Shaping an antibody Fv against a TetR family regulator

The target is a protein from Streptosporangiales that contains the C-terminal domain of a TetR family transcriptional regulator. The binding site is mostly helical and mixes nonpolar side chains with arginines and glutamates.

Target sequence: MPVAEVAELAARLVHAELREDRRRTLARYELALEATRRPELRALYDARGRHFRRTAVALLAAAGSNDPERHGDRLVAFAEGLMFYALAGAGAEPGLDDLRTAVRDFLNGVLR

Starting antibody: VH: EVKLDETGGGLVQPGRPMKLSCVASGFPFQFFTHNWVRQSPEKGLEWVAQIKAKAYNYETYYSDSVKGRFTISRDDSKSSVYLQMNNLRAEDMGIYYCTSYLSFFNYWGQGTLVTVSA VL: DVVMTQTPLSLPVSLGDQASISCRSSQSLLDLFFDERLHWYLQKPGQSPKLLIYKASNRSSGVPDRFSGSGSGTDFTLKISRVEAEDLGVYFCSQDVQLPITFGGGTKLEIK

A model of the two together, with the target as the first chain:
Amino acid sequence: MPVAEVAELAARLVHAELREDRRRTLARYELALEATRRPELRALYDARGRHFRRTAVALLAAAGSNDPERHGDRLVAFAEGLMFYALAGAGAEPGLDDLRTAVRDFLNGVLR
Amino acid sequence: EVKLDETGGGLVQPGRPMKLSCVASGFPFQFFTHNWVRQSPEKGLEWVAQIKAKAYNYETYYSDSVKGRFTISRDDSKSSVYLQMNNLRAEDMGIYYCTSYLSFFNYWGQGTLVTVSA
Amino acid sequence: DVVMTQTPLSLPVSLGDQASISCRSSQSLLDLFFDERLHWYLQKPGQSPKLLIYKASNRSSGVPDRFSGSGSGTDFTLKISRVEAEDLGVYFCSQDVQLPITFGGGTKLEIK
């Protein structure tokens, strides 16, 4: 699958997450931090992490990655960083074109 | 433009088999989860079967009313999903929709009518 | 199975009226990702259902802003601020927090 098509799909998924109810997304971050302090919540966040990782690994495999599991983990971390910076950090909320560029740059970096 | 195009419906006698097909275009089919959902006047909308994408090992799930009789499958190279229906009963009558989803992407076909008549 | 109960079953309106449709579930629709897995569909005469609102409050692409969804847990509401002729049809709520995916019985929005 061409890198541009993988980047488009990933960018649209991240953009949709940024458009969702801001209150709900900020609550997810609060509960993520609480899970670092309360072991009973950790299994919940491990399950969430596995879900996103499976999708990211599939995207990297379709793009021709030679290490889809490692590159998929990095894609998840990258996307989470973009979202957190926009919603809770100092960054402006990226538009869809900005996200297309960011994900393409990431993919070009990990795919050689 | 996104398209899901169901075929294969029609009139069938009780106890007989029928196979439905759904051909998709305009979206990256291989990453989507696909379902069959049926609609009848008596039961309304009723989920029938689901097949996951390759990332989830193409796992399949069935409603209790069809388990053991129906088989969902997909062919990503043809952007197609199928429903093999065996031992059809009067209660299986209805319009069968092919549906596809990933996150907020949610697509429905136009449906194909299945009539079960003695 | 999660039982979905819609009220009213029939909602006669005049064009320009506000309309409100209720959906209640037999259990919480909050998933592991803190999304309310409640979705609203409109089925116009002779057509298949089309997604209006996903995850309780998010409008699907192309859905006018006169449609809004709200609610959490087990109680959800779809509102139409000013009914137009194109809004007539049957509205369904649906949950996909767990299999089987289940649907409400429908609410027919019609001209009185």

All structures and changes in binding described here are computed, and none has been checked by experiment. Numbering is sequential along each chain, not by an antibody scheme. Each mutant is made from, and compared with, the incumbent, the best design so far.

The first mutant has glycine in place of heavy-chain Ala55, which rests on target Arg54, and asparagine in place of light-chain Lys55, which forms a salt bridge with target Glu20. It ranks far lower. No reliable bound structure emerges, so the lost charge pair and a more flexible loop are only possible causes.

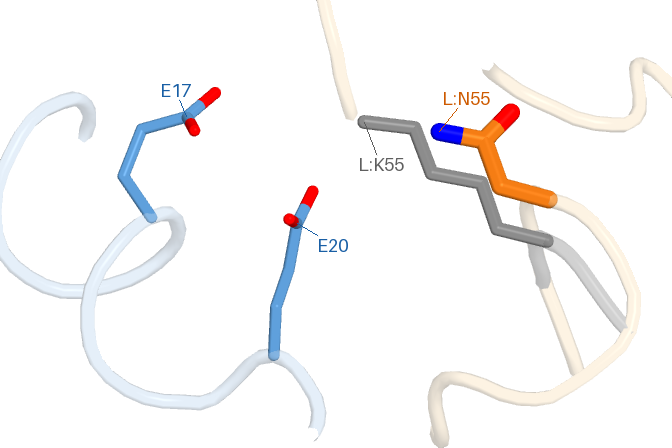
Asparagine (orange) in place of light-chain Lys55 (gray), with target Glu17 and Glu20 (blue). In every panel, a dashed line is a polar contact in that particular model; some don't hold up in repeat predictions, and the text doesn't count them.

Next comes tyrosine in place of light-chain Asn58, which only grazes target Arg19, Glu20, Asp21 and Arg24. The rank is essentially unchanged. Tyrosine lies against target Glu20 and hydrogen-bonds to Arg24, but added contacts need not make a better design.

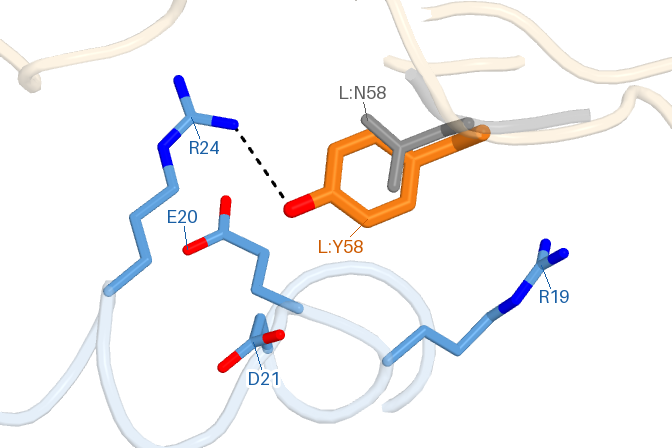
Tyrosine in place of light-chain Asn58, with target Glu20 and Arg24.

Now take leucine in place of heavy-chain Pro28, which touches target Leu9, and valine in place of heavy-chain Phe31, which spans target Met1, Leu9, Ala58, Leu59 and Ala62. This mutant is expected to be a far stronger binder and becomes the incumbent. Leucine reaches target Glu5, Val6 and Leu9, while valine keeps only Ala58. Heavy-chain Phe104 gains target Arg12 and Leu13, and the light chain loses contacts with target Arg28. The pair probably seats the first heavy-chain loop better against the helices, though neither mutation can claim the credit alone.

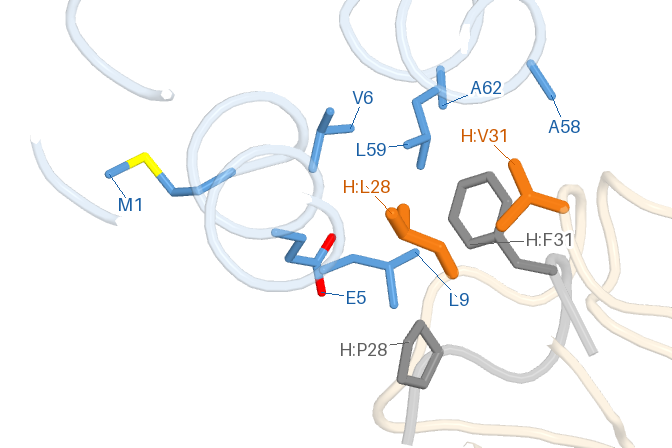
Leucine and valine in place of heavy-chain Pro28 and Phe31, with target Val6, Leu9 and Ala58.

Methionine goes in place of light-chain Phe33, which lies against target Arg48 and His51, and valine in place of light-chain Asp35, now salt-bridged to target Arg24. The mutant is level by the score. Methionine keeps target Arg48 and valine leans on Arg24, suggesting that neither ring nor salt bridge is essential in this pose.

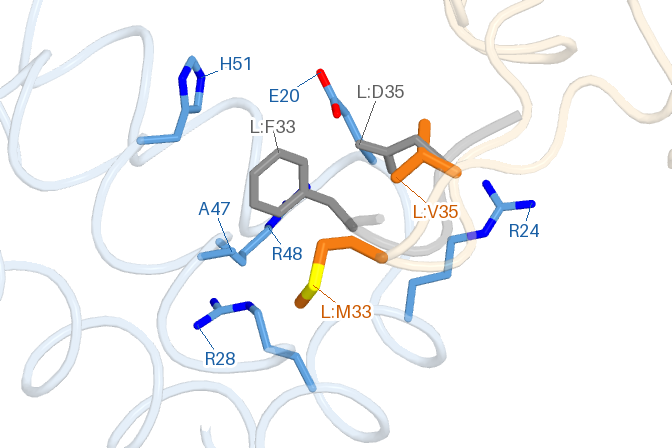
Methionine and valine in place of light-chain Phe33 and Asp35, with target Arg24, Arg48 and His51.

Consider leucine in place of heavy-chain Phe105, which covers target Leu9, Arg12 and Leu13, with isoleucine in place of light-chain Leu32, which touches target Leu44. It ranks about the same. The new leucine hardly reaches the target, but isoleucine adds target Ala47 and light-chain Phe34 regains target Arg28, perhaps in compensation.

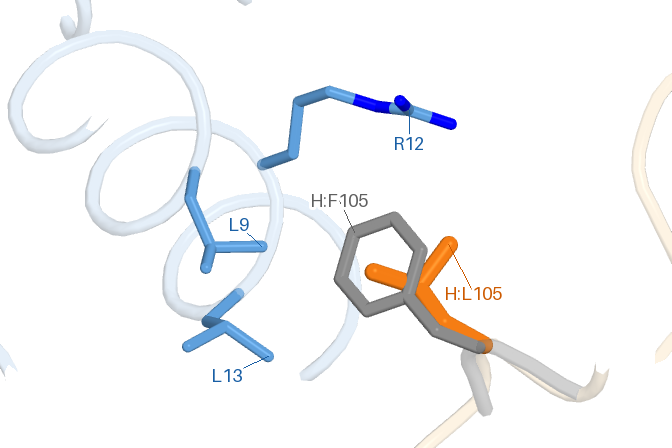
Leucine in place of heavy-chain Phe105, with target Leu9, Arg12 and Leu13.

Another mutant has asparagine in place of heavy-chain Leu28, which sits on target Glu5, Val6 and Leu9. It is far inferior by the score, and its bound position is uncertain. Asparagine is close to leucine in size but polar, so this spot probably needs a nonpolar side chain.

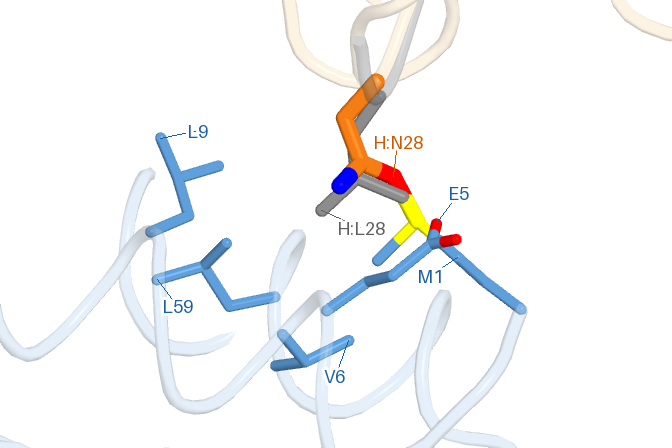
Asparagine in place of heavy-chain Leu28, with target Glu5, Val6 and Leu9.

Isoleucine in place of light-chain Leu32, the neighbor of target Leu44, now appears alone. It ranks alongside the incumbent. Isoleucine adds target Ala47 and Arg48, with a backbone hydrogen bond to the latter, yet the two isomers seem to serve equally well.

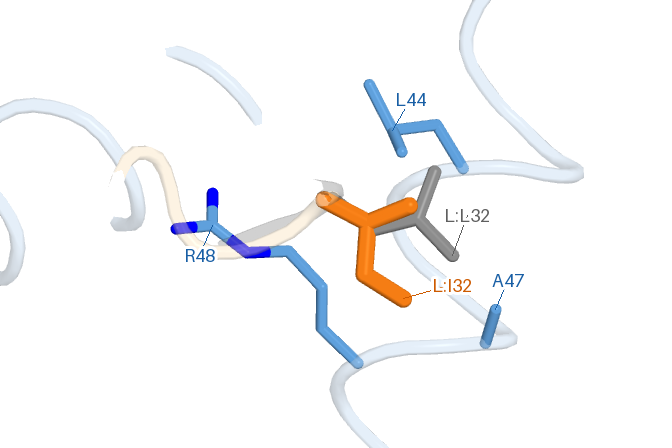
Isoleucine in place of light-chain Leu32, with target Leu44, Ala47 and Arg48.

In the third heavy-chain loop, isoleucine goes in place of Phe104, which contacts target Arg12, Leu13 and Ala16. The mutant ranks higher and becomes the incumbent. Isoleucine retains only target Ala16, so the contacts do not explain the gain. A compact, branched side chain may simply fit more easily.

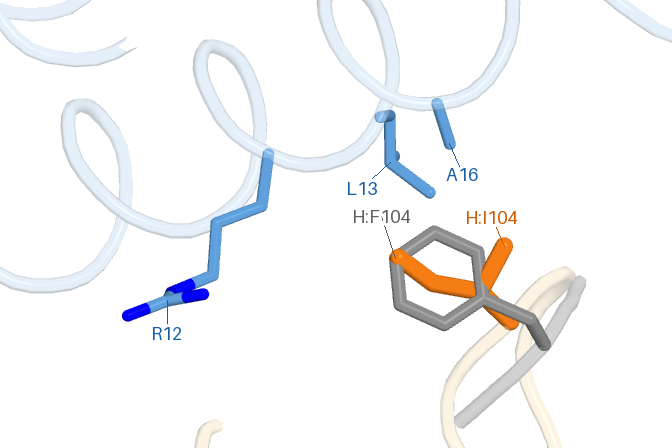
Isoleucine in place of heavy-chain Phe104, with target Arg12, Leu13 and Ala16.

The next mutant has glycine in place of heavy-chain Leu28, currently on target Glu5 and Val6, and methionine in place of heavy-chain Ile104, on target Ala16. It is expected to be a far weaker binder. Methionine keeps target Ala16 and adds Arg12, whereas glycine makes almost no contact. Losing leucine is the likelier cause, given the asparagine result, though methionine may contribute.

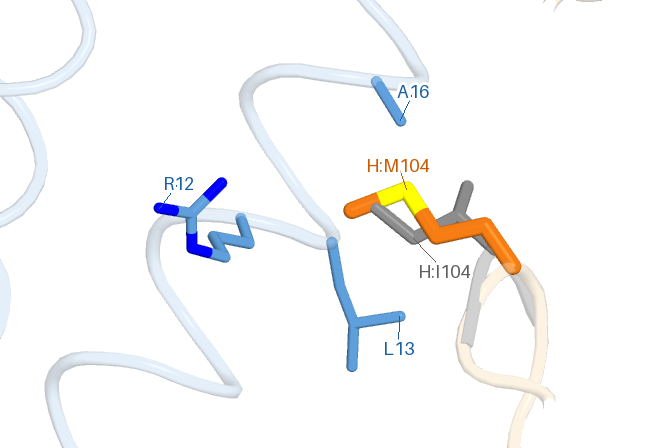
Methionine in place of heavy-chain Ile104, with target Arg12 and Ala16.

Take glutamine in place of heavy-chain Tyr56, which hydrogen-bonds to target His51 and rests on Arg54, and valine in place of heavy-chain Phe105, over target Leu9, Arg12 and Leu13. The result ranks lower. Glutamine keeps target Arg54 without the hydrogen bond, and valine only brushes the helix. Either loss could be responsible.

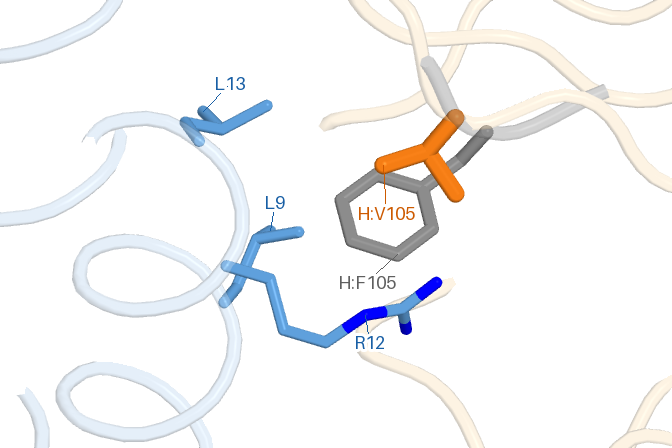
Valine in place of heavy-chain Phe105, with target Leu9, Arg12 and Leu13.

Tyrosine in place of heavy-chain Phe27, which grazes target Glu5, comes with leucine in place of heavy-chain Phe105, on target Leu9, Arg12 and Leu13. This pair is inferior by the score. Tyrosine finds no lasting contact, and leucine scarcely reaches the target. Since an earlier mutant tolerates this leucine, the cost may come from tyrosine, or from losing the ring now that heavy-chain residue 104 is smaller.

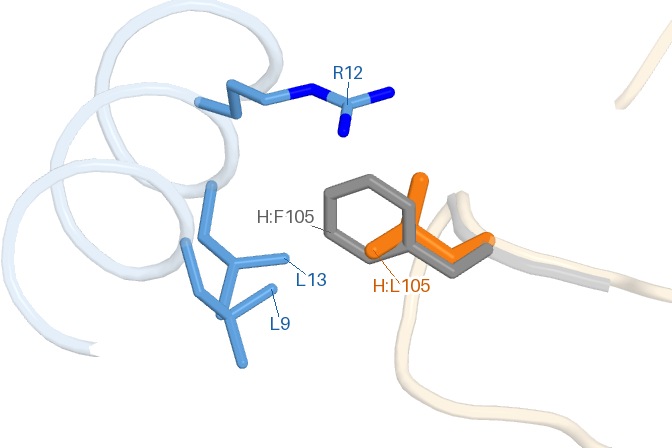
Leucine in place of heavy-chain Phe105, with target Leu9, Arg12 and Leu13.

Glycine then goes in place of heavy-chain Ser103, which only skims target Leu13. The rank hardly moves, and serine stays. Glycine skims the same residue, so the hydroxyl appears to contribute little.

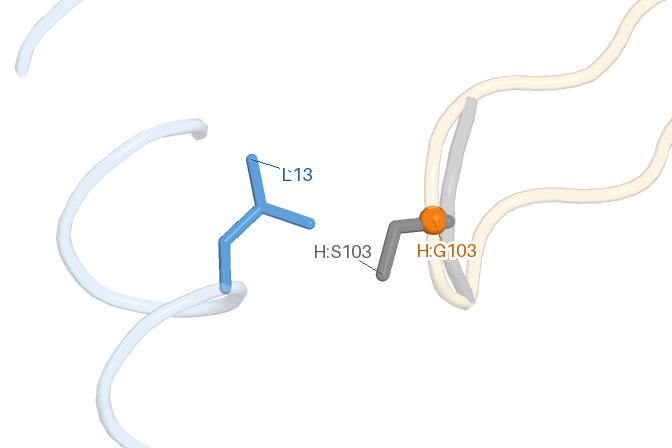
Glycine in place of heavy-chain Ser103, with target Leu13.

Leucine in place of heavy-chain Phe105, over target Leu9, Arg12 and Leu13, is next paired with serine in place of light-chain Phe33, against target Arg48. The mutant is expected to be a weaker binder. Serine stays against target Arg48 and hydrogen-bonds to it, while leucine again falls short. One polar bond apparently cannot repay the lost aromatic surface.

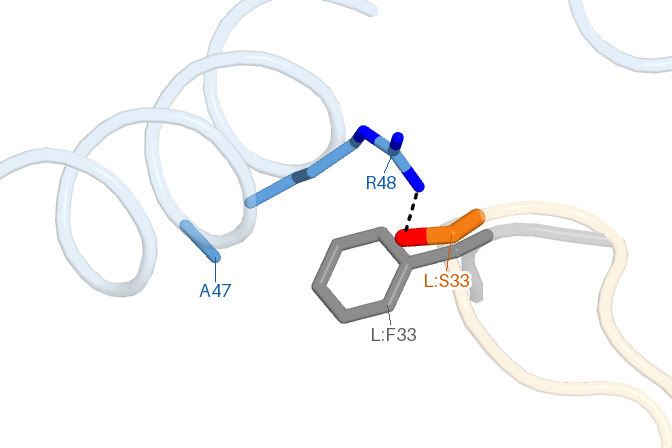
Serine in place of light-chain Phe33, with target Ala47 and Arg48.

Now methionine goes in place of heavy-chain Phe32, which touches target Leu9, and histidine in place of heavy-chain Ile104, on target Ala16. The mutant ranks lower. Methionine holds no stable contact, while histidine meets target Leu13 and Ala16. The cause may be the lost contact, or a polar ring on a nonpolar patch.

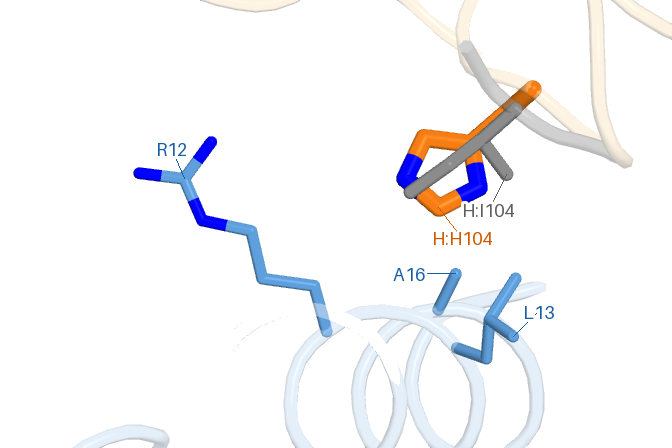
Histidine in place of heavy-chain Ile104, with target Leu13 and Ala16.

Glycine in place of heavy-chain Ser103, which skims target Leu13, returns with asparagine in place of light-chain Asp35, whose negative charge lies near target Glu20. This mutant is far superior by the score and becomes the incumbent. Glycine still skims target Leu13, and asparagine lightly touches target Glu20, Arg24 and Arg48. In the heavy chain, Leu28 regains target Leu9, Ala55 gains target Ala58, and Leu102 shifts from target Leu9 to Leu13.

Glycine alone is neutral, so the gain points to asparagine, by itself or with glycine. Relief of charge repulsion is plausible but cannot be the whole story, because valine also removes the charge and brings no gain. That mutant, however, also lacks light-chain Phe33 and comes from a design in which the aspartate has a salt bridge.

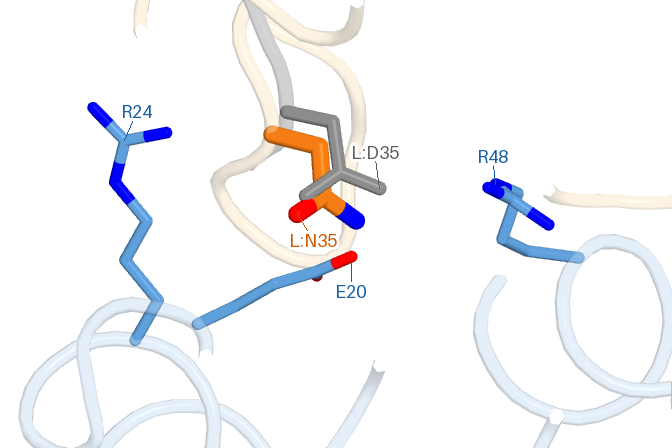
Asparagine in place of light-chain Asp35, with target Glu20, Arg24 and Arg48.

Consider asparagine in place of heavy-chain Leu28, on target Glu5, Val6 and Leu9, with histidine in place of light-chain Phe33, now nestled among target Arg28, Tyr45, Arg48, Gly49 and Phe52. It ranks far lower. Asparagine touches target Met1 and Leu9, and histidine keeps only Arg48, with a hydrogen bond. Both give up nonpolar contact, although the earlier result suggests that asparagine could explain the fall by itself.

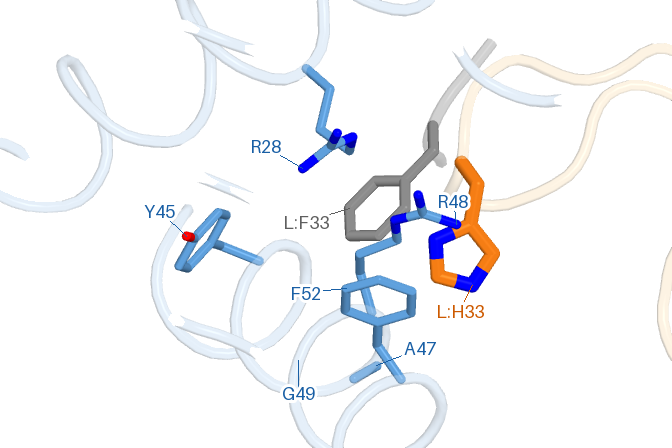
Histidine in place of light-chain Phe33, with target Tyr45, Arg48 and Phe52.

Proline goes in place of heavy-chain Leu28, on target Glu5, Val6 and Leu9, and phenylalanine in place of heavy-chain Val31, on target Ala58 and Leu59. With these starting residues restored, the mutant is expected to be a far weaker binder. Both reach target Met1 and Leu9, but proline misses Glu5 and Val6, and contacts elsewhere in both chains slip away. The shape of this loop seems to influence how the whole antibody sits.

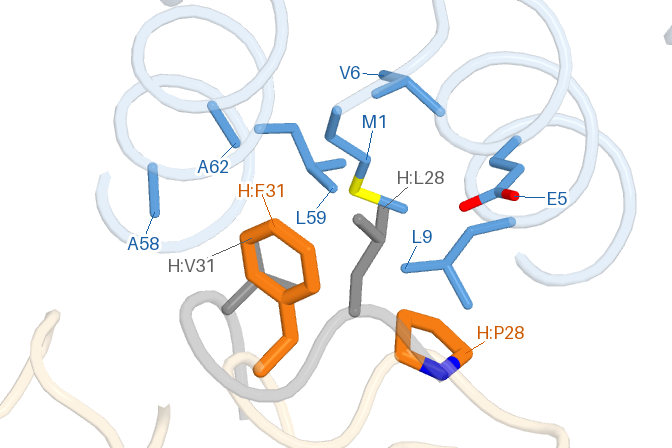
Proline and phenylalanine in place of heavy-chain Leu28 and Val31, with target Val6, Leu9 and Ala58.

The best design therefore carries heavy-chain Leu28, Val31, Gly103 and Ile104, with light-chain Asn35. It ranks far higher than the start, and its interface is predicted with confidence.

Final antibody: VH: EVKLDETGGGLVQPGRPMKLSCVASGFLFQVFTHNWVRQSPEKGLEWVAQIKAKAYNYETYYSDSVKGRFTISRDDSKSSVYLQMNNLRAEDMGIYYCTSYLGIFNYWGQGTLVTVSA VL: DVVMTQTPLSLPVSLGDQASISCRSSQSLLDLFFNERLHWYLQKPGQSPKLLIYKASNRSSGVPDRFSGSGSGTDFTLKISRVEAEDLGVYFCSQDVQLPITFGGGTKLEIK

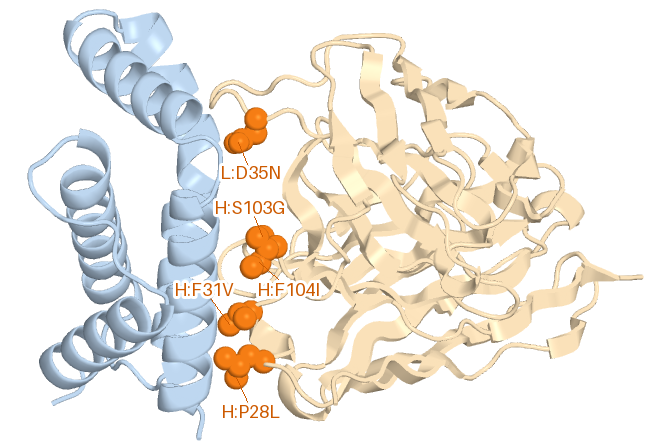
The final complex, with the target pale blue, the antibody pale orange and the changed side chains as orange spheres.

The predictions favor a largely nonpolar heavy-chain surface along the target's first helix. The clearest preference is heavy-chain Leu28 against target Val6 and Leu9, paired with a small heavy-chain Val31 at target Ala58 and Leu59. Isoleucine suits heavy-chain position 104, over target Ala16. With less certainty, they favor heavy-chain Phe105 across target Leu9, Arg12 and Leu13, and heavy-chain Tyr56 at target His51.

In the modelled light chain, nonpolar Leu32, Phe33 and Phe34 cover the patch around target Arg28, Leu31 and Arg48. Near target Glu20, the predictions favor a neutral amide at light-chain position 35, and probably the positive light-chain Lys55. They argue against asparagine at heavy-chain position 28 and, from paired mutations, against glycine or proline there. They also disfavor a ring at heavy-chain position 104, even though it touches more of the target.